# Interface Substitutions in a Nanobody Modelled Against a Fungal Peptidyl-tRNA Hydrolase

## The target and the starting design

The target was a fungal peptidyl-tRNA hydrolase, an enzyme that frees tRNA from stalled peptidyl-tRNA. The binder was a nanobody. Residues are numbered sequentially along each chain shown, not by an antibody scheme.

Target sequence: MQLDLDLAGYSALAAISLSIGFIAARLLNERSFTKPANDGIYSVTEDCKLVLVVRMDLKMGPGKIAAQCSHATLGCYRAMRSRNPVLLNHWERTGQTKVALRCPNEDELIALQKEAQRLNICVQTIRDAGRTQITAGSRTVLGILGPTRLVNQVTGMLRLL

Starting binder sequence: QVQLQESGGGLVQAGESLRLSCAASGGTISNYRMGWFRQAPGKEREFVASINRFGTPSYAMDFVKGRFTISRDNSKNTLYLQMNSLKPEDTAVYYCAAMKKIDDTKKAETYDYWGQGTQVTVSS

All structures and outcomes below were computed from predicted binding interfaces; none was measured.

In the starting model, all three binder loops met the target. Arg33 in CDR1 formed salt bridges with target Asp107 and Glu108. In CDR2, Asn52 hydrogen-bonded to Asp107, and Phe54 packed on Ala111. In CDR3, Lys101 reached the backbone of Gly156, Ile102 sat among Pro104, Glu108, Met157 and Leu158, and Asp103 paired with Arg102 and Arg159. The target site thus combined an acidic helix, a greasy patch and nearby arginines.

## Charged and polar contacts across the three loops

The first variant carried Arg53Asn in CDR2. Swapping it in was predicted to leave a weaker binder of the target than the starting design. Arg53 had only grazed Leu112, Glu115, Val154 and Met157; Asn53 packed on Met157, but the whole pose shifted. Phe54 exchanged Ala111 for Gln153 and Val154, and Arg33 lost its salt bridge with Asp107. The disturbed contacts elsewhere probably outweighed the small local gain. The starting design remained the running best.

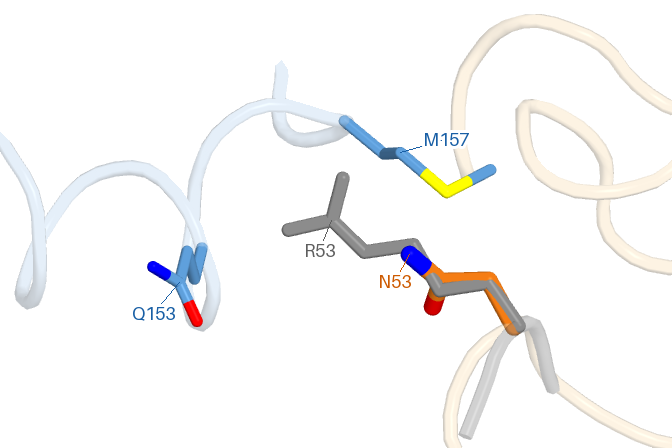
Arg53Asn, with the old side chain in gray, the new one in orange and target residues Gln153 and Met157 in blue; the old binder is laid onto the new pose. Dashes in these pictures mark polar contacts in a single prediction; the text goes by what most predictions agree on, which may be fewer bonds.

The next variant combined Arg33Leu in CDR1 with Asp103Ile in CDR3. These two exchanges of charge for hydrophobicity were predicted to weaken binding to the target greatly. Arg33 had paired with target Asp107 and Glu108, and Asp103 with Arg102 and Arg159. No reliable placement of the variant emerged, so its new contacts cannot be described. Leucine and isoleucine cannot form salt bridges, a likely reason for the drop, but the two effects were not separated. The starting design was kept.

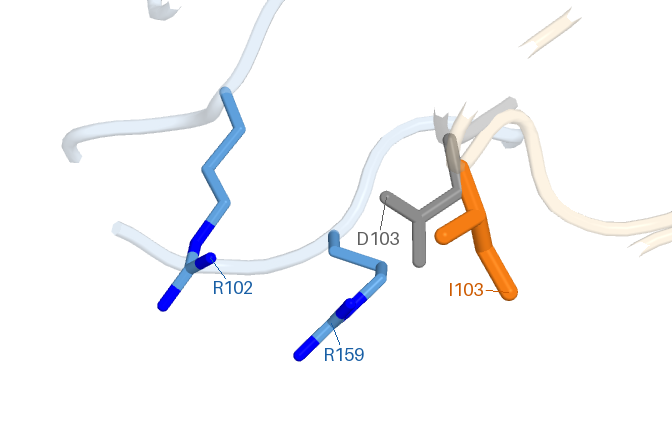
Asp103Ile, shown with target residues Arg102 and Arg159.

Arg33Tyr in CDR1 and Lys101Phe in CDR3 were then introduced together. Within the binder, this pair of changes decreased the predicted affinity for the target. Tyr33 still packed on Glu108 but lost both salt bridges. Phe101 kept the packing on Met157 and Arg159 but lost the side-chain hydrogen bond to the backbone of Gly156. Aromatic surface apparently did not make up for the missing polar contacts, though the share of each substitution is unknown. The starting design stayed in place.

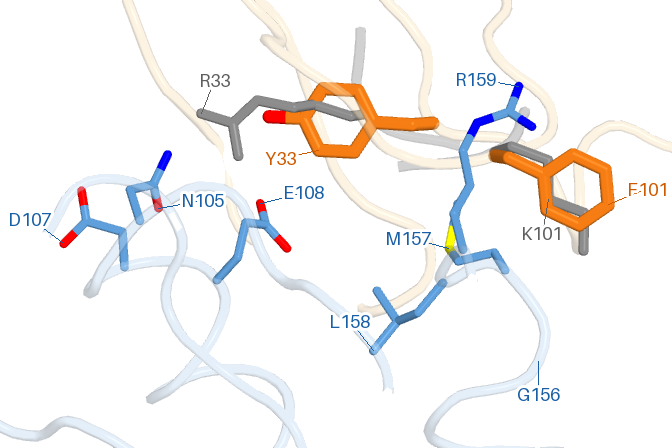
Lys101Phe and Arg33Tyr, shown with target residues Asn105, Asp107, Glu108, Gly156, Met157, Leu158 and Arg159.

Lys101Tyr tested the same CDR3 position alone. It left the predicted hold on the target much looser than in the running best. The original lysine had combined a hydrogen bond to the Gly156 backbone with packing on Met157 and Arg159. The model gave no dependable pose for Tyr101. A rigid aromatic ring may be a poor substitute for lysine's long, flexible, amine-tipped chain. The substitution was not carried forward.

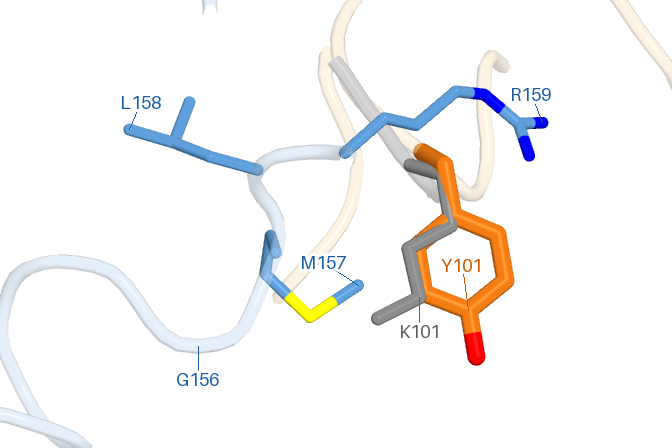
Lys101Tyr, shown with target residues Gly156, Met157, Leu158 and Arg159.

Asp103Gln removed a negative charge from CDR3 while keeping a polar side chain. In this variant, predicted recognition of the target was far poorer than in the running best. Asp103 had formed salt bridges with Arg102 and Arg159; the binding position of the glutamine variant could not be modelled with confidence. Glutamine is neutral, so loss of charge pairing is a plausible cause. The starting design was retained.

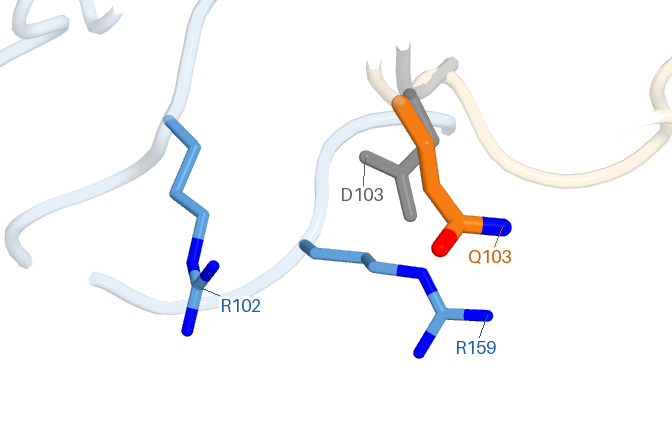
Asp103Gln, shown with target residues Arg102 and Arg159.

## The hydrophobic patch between CDR2 and CDR3

Arg53Trp in CDR2 and Ile102Leu in CDR3 were made together. Swapping in the pair was predicted to leave a stronger binder of the target. Trp53 packed on Met157 and Leu158, and its side chain hydrogen-bonded to the backbone of Gln153 and Val154, where Arg53 had made only slight contact. Leu102 kept Pro104, Glu108, Leu158 and the backbone pairing with Met157, but no longer packed its side chain on Met157. Some contacts with Asp107 also disappeared. The broad aromatic surface of tryptophan may have helped, but the pair was never separated. This design became the running best.

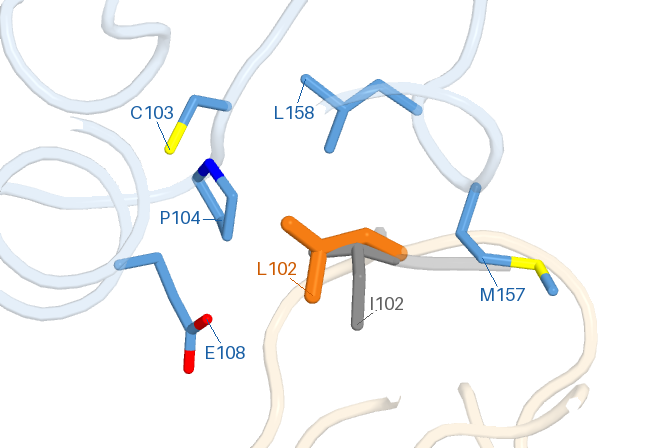
Ile102Leu, shown with target residues Cys103, Pro104, Glu108, Met157 and Leu158.

Ser30Leu placed a larger hydrophobic side chain in CDR1. This exchange was predicted to leave binding to the target about as it was. Ser30 had no steady contact with the target, and Leu30 only brushed Met157. So slight a contact probably added little. The running best, with Trp53 and Leu102, was unchanged.

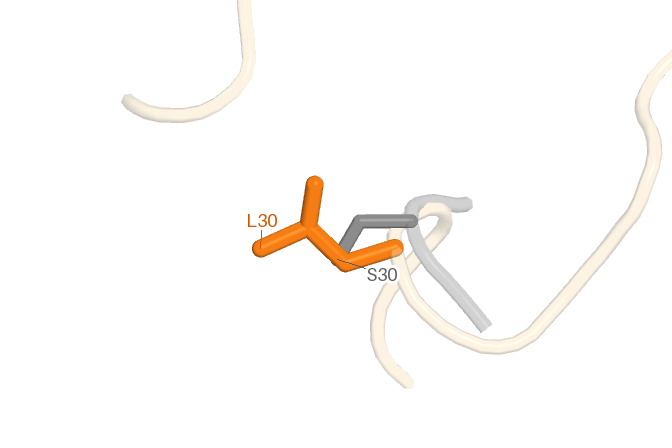
Ser30Leu, with no target residue close enough to be drawn.

Leu102Met returned to the centre of CDR3. Within the binder, the change increased the predicted affinity for the target. Met102 kept Leu102's contacts with Pro104, Glu108 and Leu158 and added packing on Leu112 and Met157. The backbone pairing with Met157 remained. Nearby, Thr105 gained a hydrogen bond to Glu108, while Trp53 lost its contacts with Val154 and Leu158. Methionine's longer, flexible chain may fit this patch better. The design with Trp53 and Met102 became the running best.

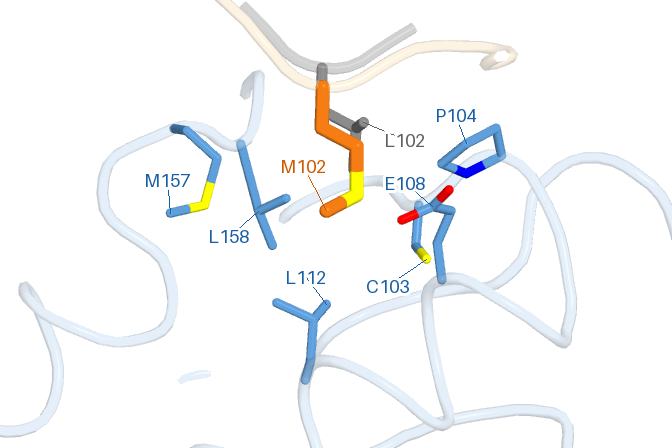
Leu102Met, shown with target residues Cys103, Pro104, Glu108, Leu112, Met157 and Leu158.

## CDR3 and CDR2 around Met157

Lys101Ser shortened the side chain beside Met102. It left the predicted hold on the target much looser than in the running best. Lys101 still supplied the hydrogen bond to the Gly156 backbone and the packing on Met157 and Arg159. No trustworthy pose was obtained with Ser101. Serine is polar but short and has no amine, so it probably cannot replace lysine's reach. Lys101 was kept.

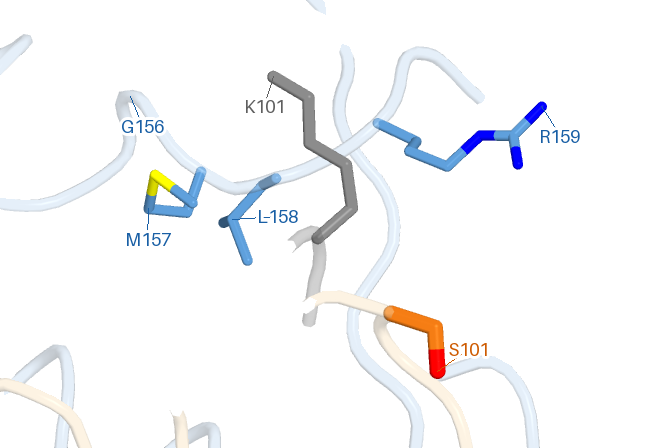
Lys101Ser, shown with target residues Gly156, Met157, Leu158 and Arg159.

Met102Asn put a short polar side chain at the middle of CDR3. In this variant, predicted recognition of the target was far poorer than in the running best. Met102 had packed on Pro104, Glu108, Leu112, Met157 and Leu158, and the modelling could not place the asparagine variant securely. Asparagine offers little hydrophobic surface for such a patch, which may explain the loss. Met102 stayed.

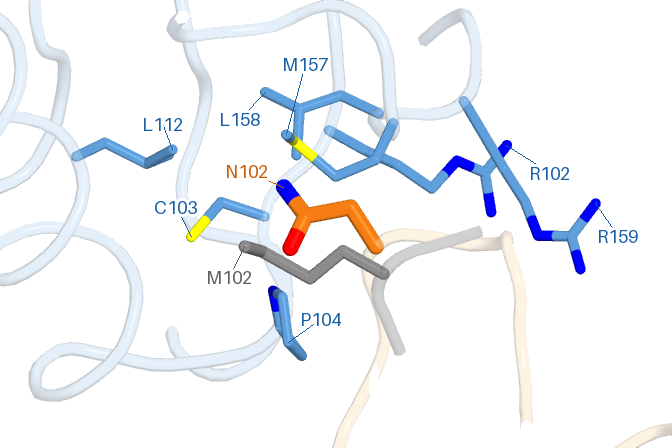
Met102Asn, shown with target residues Arg102, Cys103, Pro104, Leu112, Met157, Leu158 and Arg159; the variant is laid onto the earlier design's pose.

Trp53Tyr exchanged one CDR2 aromatic for another. Swapping it in was predicted to leave a much weaker binder of the target. Trp53 packed on Met157 in the running best, whereas the tyrosine variant had no settled pose to compare. Tyrosine's smaller ring system may cover less of the patch, but the listed contacts do not explain so large a drop. Trp53 was retained.

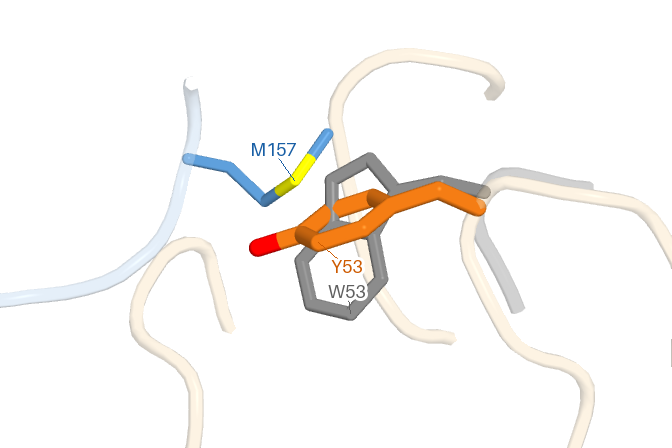
Trp53Tyr, shown with target residue Met157.

Met102Phe tested an aromatic at the centre of CDR3. This exchange of a flexible chain for a rigid ring was predicted to weaken binding to the target greatly. Met102 touched five target residues, from Pro104 to Leu158; where Phe102 would sit remained uncertain. The ring's bulk and stiffness may suit this position poorly, even though it is hydrophobic. The running best did not change.

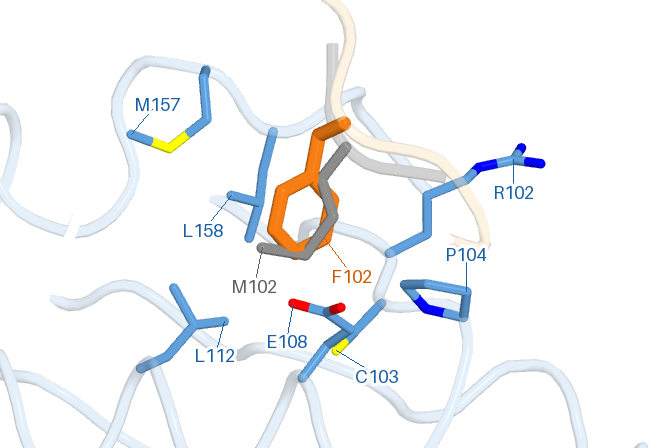
Met102Phe, shown with target residues Arg102, Cys103, Pro104, Glu108, Leu112, Met157 and Leu158.

## CDR2 position 54 and its neighbours in CDR3

Phe54Leu in CDR2 was paired with Asp103His in CDR3. Within the binder, the two changes sharply decreased the predicted affinity for the target. By this stage Phe54 packed on Leu112, Glu115, Val154 and Met157, while Asp103 made only light contact with Pro104. The variant yielded no firm binding position. Loss of the broad phenyl surface is a possible cause, but this pair alone cannot assign the effect. Neither substitution was carried forward.

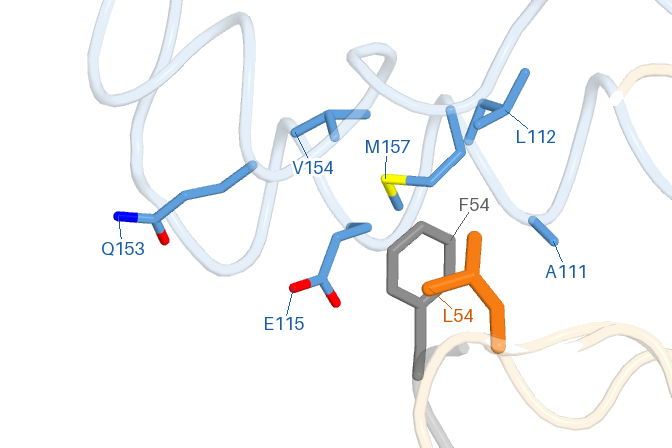
Phe54Leu, shown with target residues Ala111, Leu112, Glu115, Gln153, Val154 and Met157.

Phe54Lys was next combined with Asp104Met in CDR3. The pair left the predicted hold on the target much looser than in the running best. Phe54 had its four packing contacts to lose, whereas Asp104 only lightly touched Pro104. No pose could be trusted for the variant. Lysine lacks an aromatic ring and brings a charge to a largely hydrophobic contact, a plausible problem, although the contribution of Asp104Met is unresolved. Both original residues were kept.

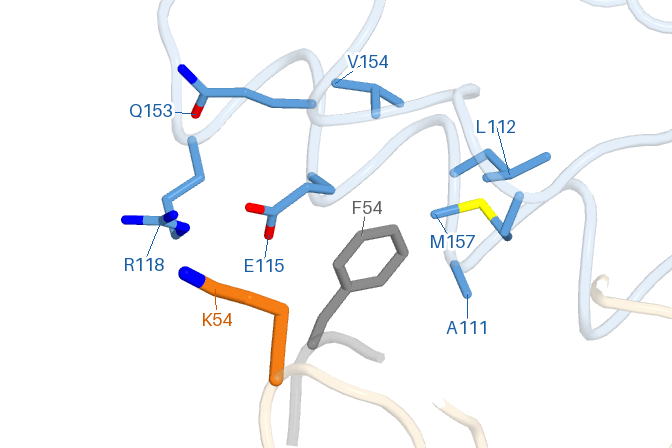
Phe54Lys, shown with target residues Ala111, Leu112, Glu115, Arg118, Gln153, Val154 and Met157; the variant is laid onto the earlier design's pose.

Phe54Leu was then made alone. In this variant, predicted recognition of the target was far poorer than in the running best. The phenylalanine again had Leu112, Glu115, Val154 and Met157 as partners, and the leucine variant again lacked a credible pose. Leucine is hydrophobic but not aromatic, so the ring itself probably matters. This substitution was enough for a large predicted loss without any change at Asp103. Phe54 remained.

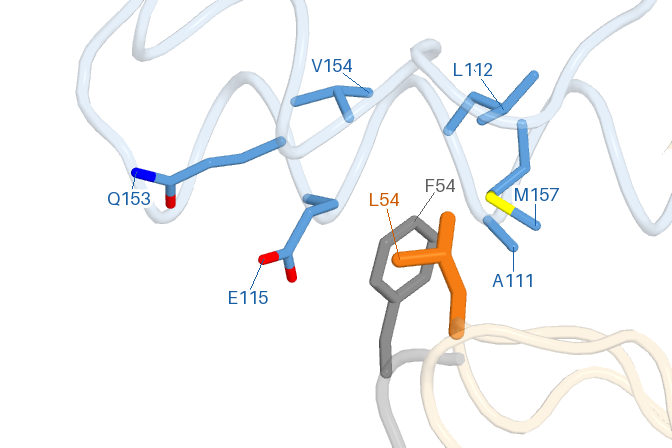
Phe54Leu as a single substitution, shown with target residues Ala111, Leu112, Glu115, Gln153, Val154 and Met157.

## The final design

The best design overall was the one carrying Trp53 and Met102, predicted to bind better than the start. Its modelled interface was confident, with Arg33 and Thr105 contacting Glu108, and Lys101 still anchored at Gly156.

Final binder sequence: QVQLQESGGGLVQAGESLRLSCAASGGTISNYRMGWFRQAPGKEREFVASINWFGTPSYAMDFVKGRFTISRDNSKNTLYLQMNSLKPEDTAVYYCAAMKKMDDTKKAETYDYWGQGTQVTVSS

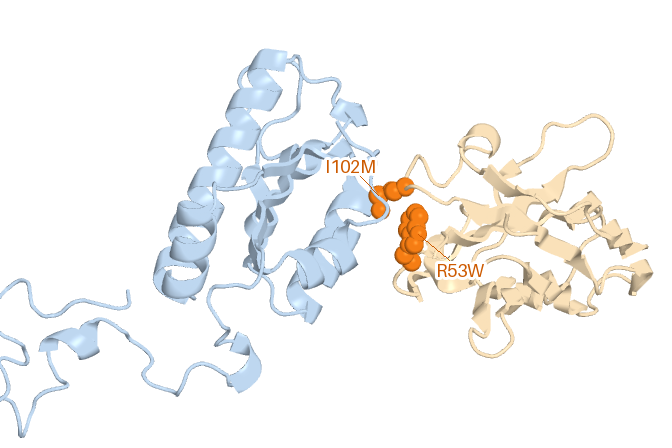
The whole final complex, with the target in pale blue, the binder in pale orange and side chains that differ from the start as orange spheres.

## What this target wants from a binder

The predictions favor a hydrophobic centre flanked by well-placed polar contacts. At binder position 102, a flexible, unbranched methionine did best against Pro104, Leu112, Met157 and Leu158; short polar asparagine and rigid phenylalanine are best avoided. At position 54, phenylalanine is favored, since leucine alone brought a large predicted loss. At position 53, tryptophan is favored over tyrosine, while its advantage over arginine was seen only alongside a change at position 102.

Lysine suits position 101, where it reaches the Gly156 backbone and packs on Met157 and Arg159. Tyrosine and serine each failed to replace it in the predictions, and phenylalanine did no better in a paired variant. Arginine at position 33 suits the acidic Glu108, but its replacements were tested only in pairs. Aspartate at position 103 was favored over glutamine in the starting design; its salt bridges were absent from the final interface, so its later role is less certain. Position 30 offers little, as added hydrophobic bulk there barely changed the prediction.